# Substitutions in a nanobody designed against a DUF930 domain-containing protein

Target, a DUF930 domain-containing protein from Hyphomicrobiales: MKYASCPFAAGFIYIIATTNVFAINALETQQLEQLDTQTRLEQRCDIEAMERLHKDTKWSPDKVLAYAYSDPKTGHHSIKAEGAAFRAKGKWYHLSYNCIAEDNHITIKSFDYKIGKLIPRKNWEKHYLVP

Starting nanobody (numbered sequentially, as is the target): QVQLQESGGGLVQAGGSLRLSCAASGNISSFIVMGWYRQAPGKEREFVASIRLNGRTIYADSVKGRFTISRDNAKNTVYLQMNSLKPEDTAVYYCAVGSSGIVVLESSYDYWGQGTQVTVSS

The predicted pose of the binder on its target:
Amino acid sequence: MKYASCPFAAGFIYIIATTNVFAINALETQQLEQLDTQTRLEQRCDIEAMERLHKDTKWSPDKVLAYAYSDPKTGHHSIKAEGAAFRAKGKWYHLSYNCIAEDNHITIKSFDYKIGKLIPRKNWEKHYLVP
Amino acid sequence: QVQLQESGGGLVQAGGSLRLSCAASGNISSFIVMGWYRQAPGKEREFVASIRLNGRTIYADSVKGRFTISRDNAKNTVYLQMNSLKPEDTAVYYCAVGSSGIVVLESSYDYWGQGTQVTVSS
């Protein structure tokens, strides 16, 4: 991530975003290392999504599904989940995220997300969203 | 309230097979994921296999190709077929159900069975 400085005009502020990543504990690492490398990436990125939503916001998510509305697009070390969802306090919300990991698929290099709208209860069943 | 009951454990010679069953008192179609964990003496409980409501399966590397998870929604039951068993597969096997895509964390599961012992002799 580059820091950039620009001349300020009245009323304009440029914000340089930094990527926040979180380390996981030894037990979580051990469990993830039991998985093939592609599955490990998928699981690790969903864990990062849950941790980031919990830490960055007032949400206290207890469920994350990367594939609720569409399958994620995967690269060798990346996942783009545009059709994800999370559950918090008994309600489901749209979620999209971009996740990049190091080769071990344990250490996250970058993680960005966007919280979407509440998913109406009538739409839960067809998207595998349970109460 | 869901109650899960495992069965089918026992003593088997190395190279043999066992089929575990997990019967649920509630409707298992209410959960996105069902899975199996195991715990050997003196070790942490570890992930074995999971199956999603849509049929997709995930296996730990140590059991891939030897174990098969399946579900029968009409019988409200999930199964673990274990072939080519090794002494290192000796453990108590637990079934669990949950509604999260994160299958490796125990906290992702809402209900757990009591466990069934599998012992593989060399």
């Amino acid at each position: 991530m580059k820091y950039a400085s620009c001349p300020f005009a009245a009323g304009f502020i440029y914000i340089i975003a930094t990527t926040n990543v979180f380390a996981i504990n030894a037990l979580e690492t051990q469990q993830l290392e039991q998985l093939d490398t592609q599955t490990r990436l998928e699981q690790r990125c969903d864990i990062e999504a849950m941790e980031r939503l919990h830490k960055d916001t007032k949400w206290s998510p207890d469920k994350v599904l990367a594939y609720a509305y569409s399958d994620p697009k995967t690269g060798h070390h990346s996942i783009k989940a545009e059709g994800a969802a999370f559950r918090a306090k008994g309600k489901w919300y749209h979620l999209s995220y971009n996740c990049i990991a190091e080769d071990n698929h344990i250490t996250i290099k970058s993680f960005d997300y966007k919280i979407g709208k509440l998913i109406p209860r009538k739409n839960w069943e067809k998207h595998y969203l349970v109460p | 309230q869901v109650q899960l009951q495992e069965s089918g454990g026992g003593l088997v010679q190395a190279g043999g097979s066992l089929r575990l069953s997990c019967a649920a008192s509630g409707n298992i179609s209410s959960f996105i994921v069902m899975g199996w964990y195991r715990q050997a003496p003196g070790k942490e409980r570890e992930f074995v296999a999971s199956i999603r409501l849509n049929g997709r399966t995930i296996y730990a590397d140590s059991v891939k190709g030897r174990f098969t998870i399946s579900r029968d929604n009409a019988k409200n039951t999930v199964y673990l077929q274990m072939n080519s068993l090794k002494p290192e597969d000796t453990a108590v096997y637990y079934c669990a159900v949950g509604s999260s895509g994160i299958v490796v964390l125990e906290s992702s599961y809402d209900y757990w069975g009591q466990g069934t012992q599998v012992t593989v002799s060399s």

Every structure and binding outcome described here was computed rather than measured.

## CDR2 and the flanks of CDR3

On a first look, Ile58Asn/Asp110Arg seemed to hurt predicted binding relative to the starting design. In CDR2, Ile58 had rested against target Thr39, and asparagine kept that contact while adding a hydrogen bond. In CDR3, Asp110 had formed a salt bridge with target Lys63, whereas arginine found no stable partner. Framework contacts with target Leu27 and Gln31 also disappeared. Either substitution could have been responsible, and the starting sequence remained the working design.

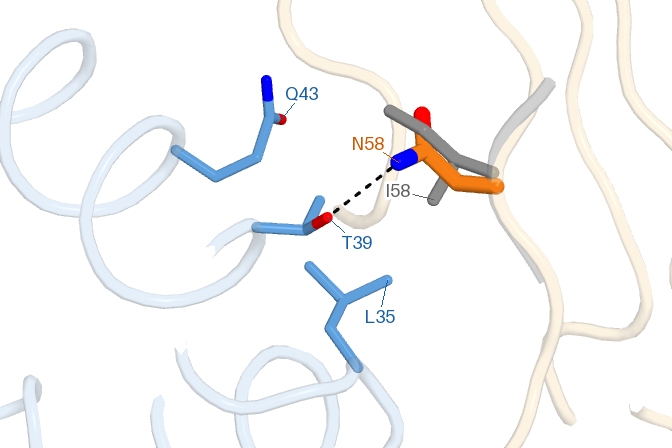
Ile58Asn beside target Leu35, Thr39 and Gln43, with the old side chain in gray, the new one in orange and target residues in blue. Here and below, any dashes link polar atoms that lie close in one sampled model; a bond that most other predictions lack is treated as absent in the text.

The takeaway for Ser99His/Leu105Asp, both in CDR3, was that predicted binding deteriorated. Histidine touched target Lys63 and Val130, just as serine had. Leu105 had lain against target Glu28 and Ile47, and aspartate gave up this packing while placing a negative charge near Glu28. Repulsion was a plausible cause, although the histidine was not tested separately. Neither substitution was kept.

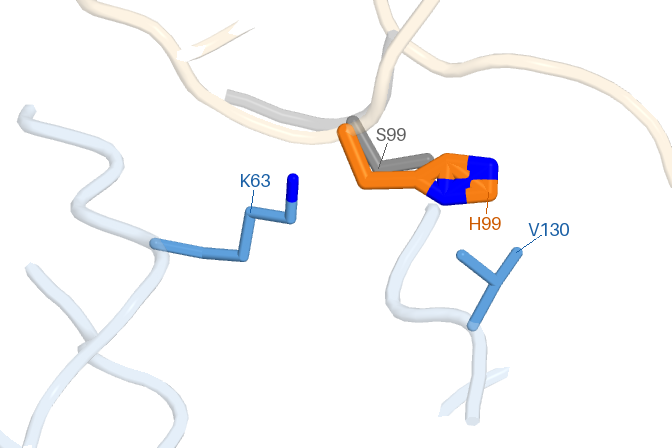
Ser99His with target Lys63 and Val130.

## CDR1 and CDR3 along the target strand

The predicted effect of Ile32Asp on binding was favorable. This CDR1 isoleucine had contacted target Leu65 and Tyr128, while aspartate touched Val130 instead. Elsewhere, nanobody Arg56 settled against target Tyr67, and nanobody Val104 against target Gln31. The aspartate formed no salt bridge in this model, so its direct contacts did not readily explain the gain. The mutant became the working design.

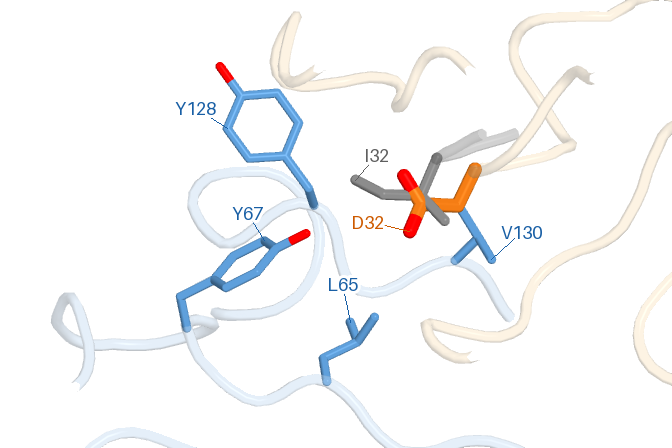
Ile32Asp among target Leu65, Tyr67, Tyr128 and Val130.

With Gly101Pro, in CDR3, the consequence was weaker predicted binding. The glycine backbone had hydrogen-bonded to target Gln43 and to the backbone of target Val64. Proline retained the Gln43 bond and touched target Leu65, but the pairing with Val64 was lost. Its ring restricts the backbone and removes the amide hydrogen, and probably suited this close approach to the strand poorly. Glycine was retained.

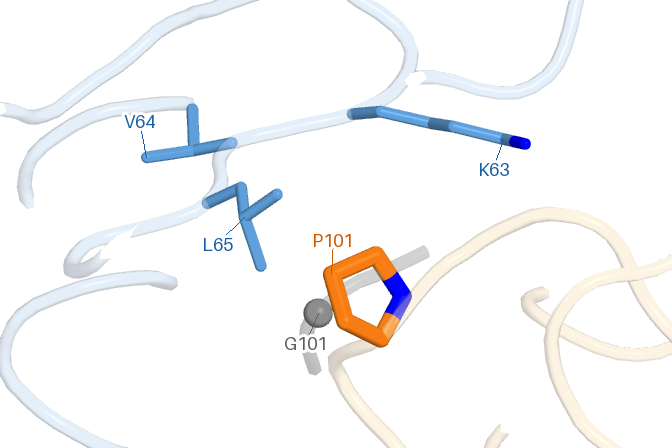
Gly101Pro next to target Lys63, Val64 and Leu65.

## Around target Asp62, Lys63 and Arg87

At first pass, Arg52Glu/Glu106Arg appeared to help predicted binding. In CDR2, Arg52 had lain along target Tyr67 and hydrogen-bonded to it, and glutamate exchanged these contacts for a salt bridge with target Lys63. In CDR3, Glu106 had only grazed target Gln31, whereas the arginine bonded to it through its backbone. Nanobody Asp32 now paired with Lys63 as well, although nanobody Arg56 lost a salt bridge with target Asp71. Surrounding the lysine with acidic groups may have driven the gain, but neither substitution was isolated. Both entered the working design.

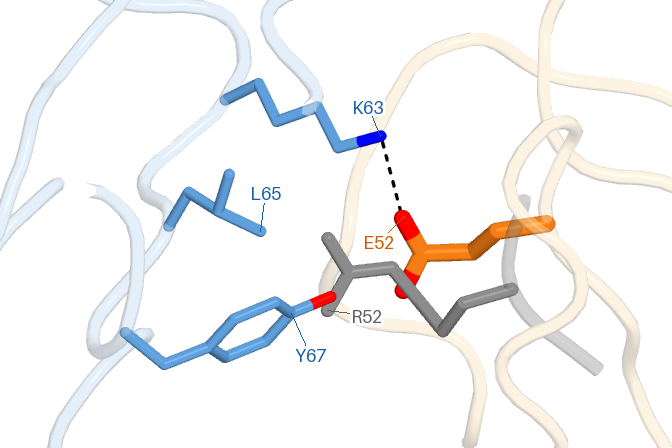
Arg52Glu with target Lys63, Leu65 and Tyr67.

For Ser99Arg, the upshot was that predicted binding improved. In the working design, this CDR3 serine had offered a backbone hydrogen bond to target Arg87. Arginine preserved it, lay against target Asp62 and Arg87, formed a salt bridge with Asp62 and hydrogen-bonded to the backbone of target Pro131. The reach and hydrogen-bond donors of the long side chain apparently outweighed the nearby positive charge of Arg87. The substitution was carried forward.

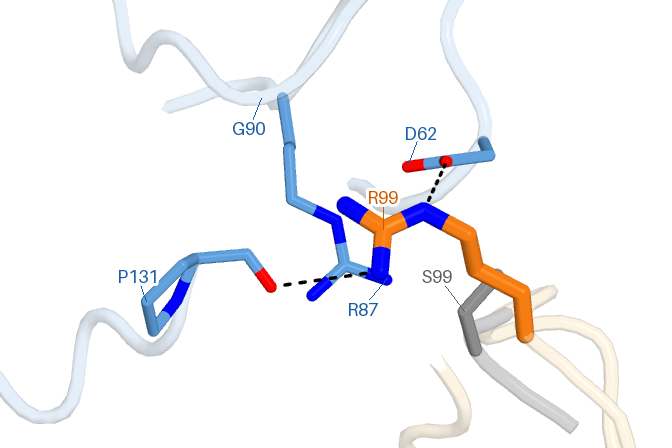
Ser99Arg amid target Asp62, Arg87, Gly90 and Pro131.

The computed effect of Asp32Asn/Arg56Ser on binding was strongly unfavorable. By this stage, Asp32 formed salt bridges with target Lys63 and Arg87. Asparagine, similar in shape but neutral, lost them and simply touched target Val130. In CDR2, Arg56 had only brushed target Gln43, Asp46 and Tyr67, and serine stayed in marginal contact with Tyr67. The missing charge at position 32 was thus the likelier cause, though a role for Arg56Ser could not be excluded. The pair was discarded.

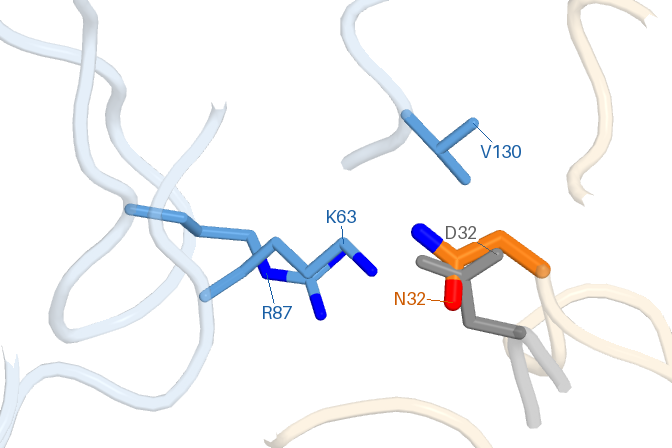
Asp32Asn near target Lys63, Arg87 and Val130.

## CDR3 against the target helix

Under Ile102Ser, predicted binding worsened sharply. Ile102 had covered Asp46, Ile47 and Met50 on a target helix. Serine kept the Ile47 contact and hydrogen-bonded to target Gln43, but the backbone bonds from nanobody Gly101 and Val104 to Gln43 vanished, as did the salt bridge between nanobody Asp32 and target Lys63. These losses suggested that the bulky nonpolar side chain helped to seat the whole loop. The working design was unchanged.

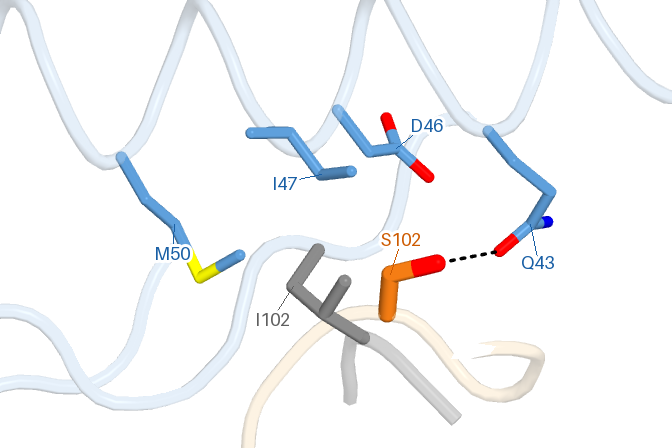
Ile102Ser facing target Gln43, Asp46, Ile47 and Met50.

In brief, Ile102Thr also seemed to hurt predicted binding, though less severely. Threonine touched target Ile47 but not Asp46 or Met50, and the neighboring backbone bonds to target Gln43 survived. Its branched side chain probably imitated isoleucine better than serine had, while still being too short and polar to cover the patch. Isoleucine stayed.

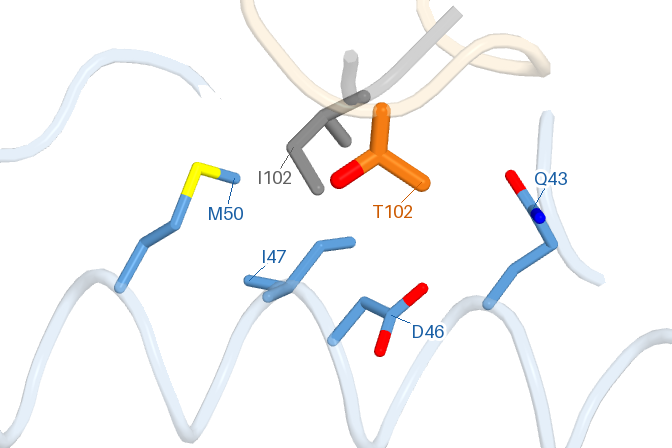
Ile102Thr facing target Gln43, Asp46, Ile47 and Met50.

## CDR2 and CDR3 near the target strands and C terminus

The outcome for Asn54Gln/Arg56Leu, both in CDR2, was a decline in predicted binding. Asn54 had rested on target Tyr128 and hydrogen-bonded to its backbone. The longer glutamine still touched Tyr128 but bonded to target Tyr67 instead. Leucine replaced the glancing contacts of Arg56 with firmer packing against Tyr67. The new contacts may have been worth less than the bond to the Tyr128 backbone, but the two effects could not be separated. The mutant was set aside.

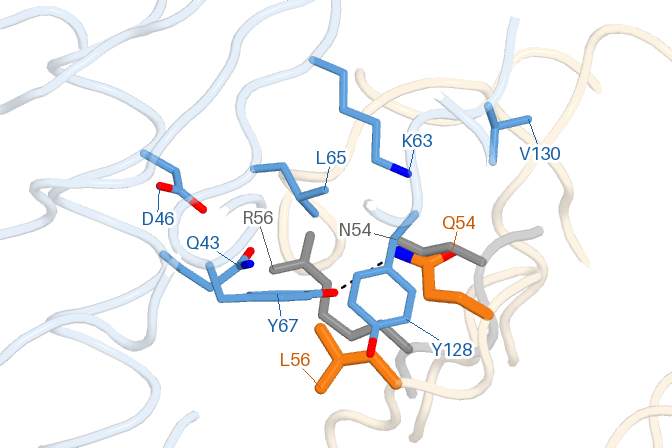
Asn54Gln/Arg56Leu with nearby target residues, including Leu65, Tyr67 and Tyr128.

The modelled effect of Asn54Val/Arg99Met on binding was unfavorable. Valine maintained contact with target Tyr128, but its side chain could not hydrogen-bond to that residue's backbone. Methionine kept only the backbone bond to target Arg87, giving up the Asp62 salt bridge, the Pro131 bond and the packing that arginine had supplied. Each substitution removed polar interactions, so both may have contributed. Neither was adopted.

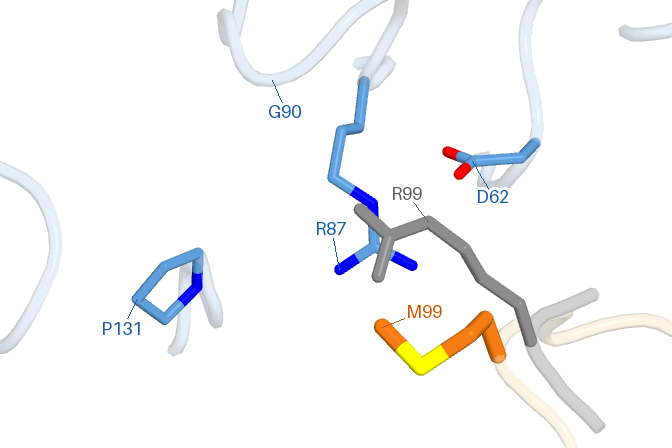
Arg99Met amid target Asp62, Arg87, Gly90 and Pro131.

With Arg99Gln/Gly101Lys, both in CDR3, predicted binding became far worse. Glutamine hydrogen-bonded to target Lys63 and Arg87 but lost the links to Asp62 and Pro131. Lys101, like the earlier proline, kept the bond to target Gln43 and touched Leu65 while forfeiting backbone pairing with the target, which in the working design involved Asp62. This suggested that a side chain at position 101 interfered with that pairing. Nanobody Glu52 also lost its salt bridge with target Lys63. The decline could not be assigned to one substitution, and both were dropped.

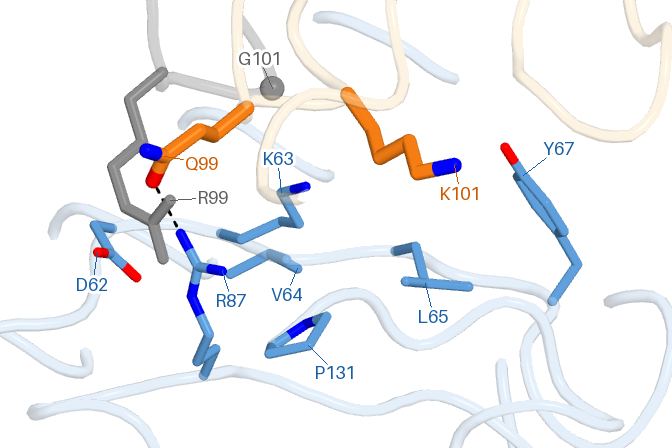
Arg99Gln/Gly101Lys with target residues including Asp62, Lys63, Leu65, Arg87 and Pro131.

## The helical face and the basic patch

Taken by itself, Ile58Asn seemed to hurt predicted binding severely. Ile58 now fitted against both target Thr39 and Gln43, and asparagine scarcely reached either. The Thr39 hydrogen bond seen in the first mutant did not form, and nanobody Gly101 lost its backbone bond to Gln43. Nonpolar packing here probably supported the adjacent contacts of CDR3. Isoleucine was retained.

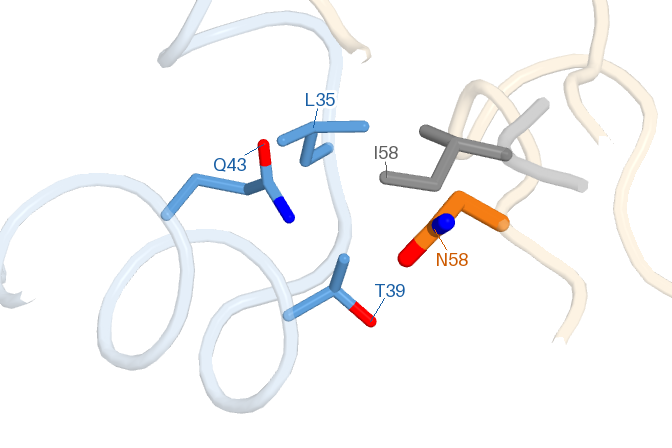
Ile58Asn beside target Leu35, Thr39 and Gln43.

The takeaway for Asp32Lys was that predicted binding deteriorated greatly. Lysine touched target Val130 and hydrogen-bonded to the backbone of Pro131, but the salt bridges with target Lys63 and Arg87 gave way to a like-charge approach to Arg87. Nanobody Arg99 also lost its bonds to target Asp62 and Pro131. Together with the isoleucine and asparagine results, this pointed to a preference for negative charge at position 32. Aspartate stayed in the working design.

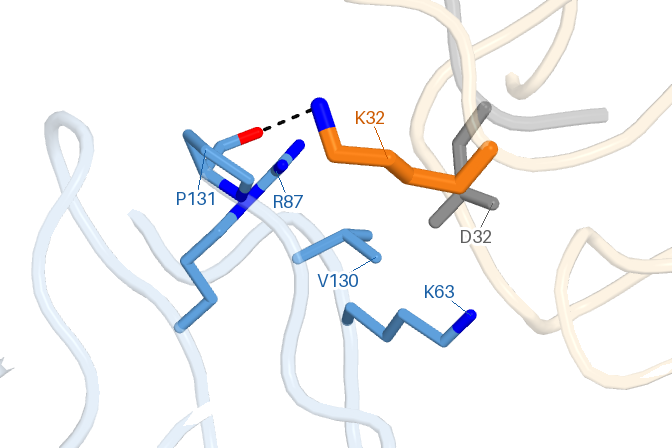
Asp32Lys near target Lys63, Arg87, Val130 and Pro131.

The predicted effect of Val104Ile, in CDR3, was unfavorable. Valine had nestled against target Gln31, Leu32 and Leu35, with a backbone hydrogen bond to Gln43. Isoleucine preserved all of these and added packing against Gln43, so the contacts did not account for the decline. The site may simply have been too snug for the extra carbon. Valine was kept.

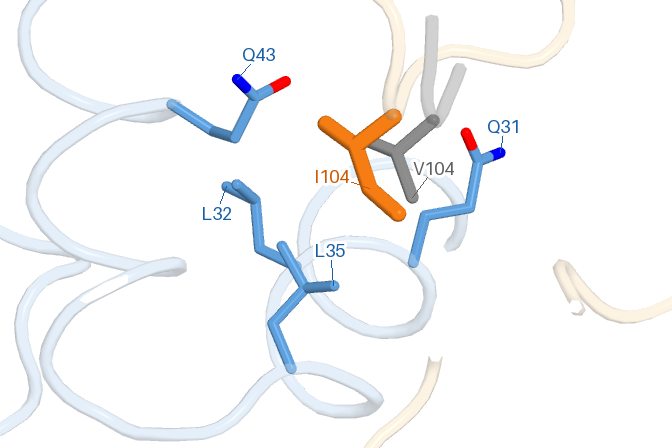
Val104Ile among target Gln31, Leu32, Leu35 and Gln43.

## The final design and the target's preferences

The best design overall carried Ile32Asp/Arg52Glu/Ser99Arg/Glu106Arg. It was predicted to bind far better than the starting nanobody, and its interface was modelled with confidence.

Final sequence: QVQLQESGGGLVQAGGSLRLSCAASGNISSFDVMGWYRQAPGKEREFVASIELNGRTIYADSVKGRFTISRDNAKNTVYLQMNSLKPEDTAVYYCAVGRSGIVVLRSSYDYWGQGTQVTVSS

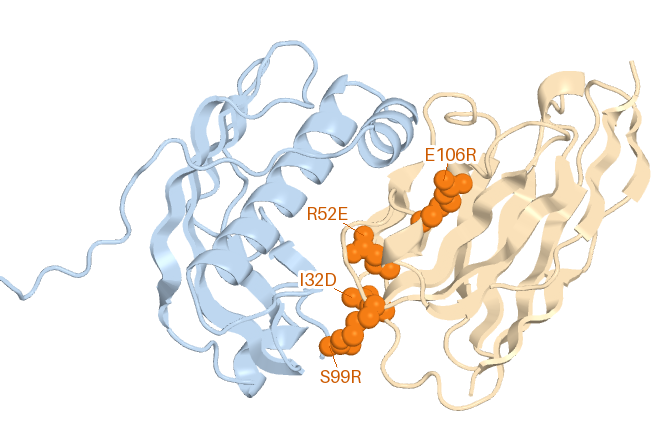
The final complex, with the target in pale blue, the nanobody in pale orange and side chains that differ from the start as orange spheres.

The predictions favored charge complementarity around the target's strands. Nanobody Asp32 paired with target Lys63 and Arg87, and nanobody Arg99 reached target Asp62 and the Pro131 backbone. Nanobody Glu52 also engaged Lys63, although its benefit was seen only together with Arg106. Mutants that neutralized position 32 or 99, or reversed the charge at 32, all fared worse.

On the helical face, the predictions favored closely fitting aliphatic side chains: nanobody Ile102 over target Asp46, Ile47 and Met50, Ile58 against target Thr39 and Gln43, and Val104 against target Gln31, Leu32 and Leu35. Glycine at position 101 allowed backbone bonding to both Gln43 and the target strand. The changes to avoid were smaller polar residues at 58 or 102, extra bulk at 104 and proline at 101. Evidence from paired substitutions also argued, less firmly, against lysine at 101, an acid at 105 near target Glu28, and losing the bond from nanobody Asn54 to the backbone of target Tyr128.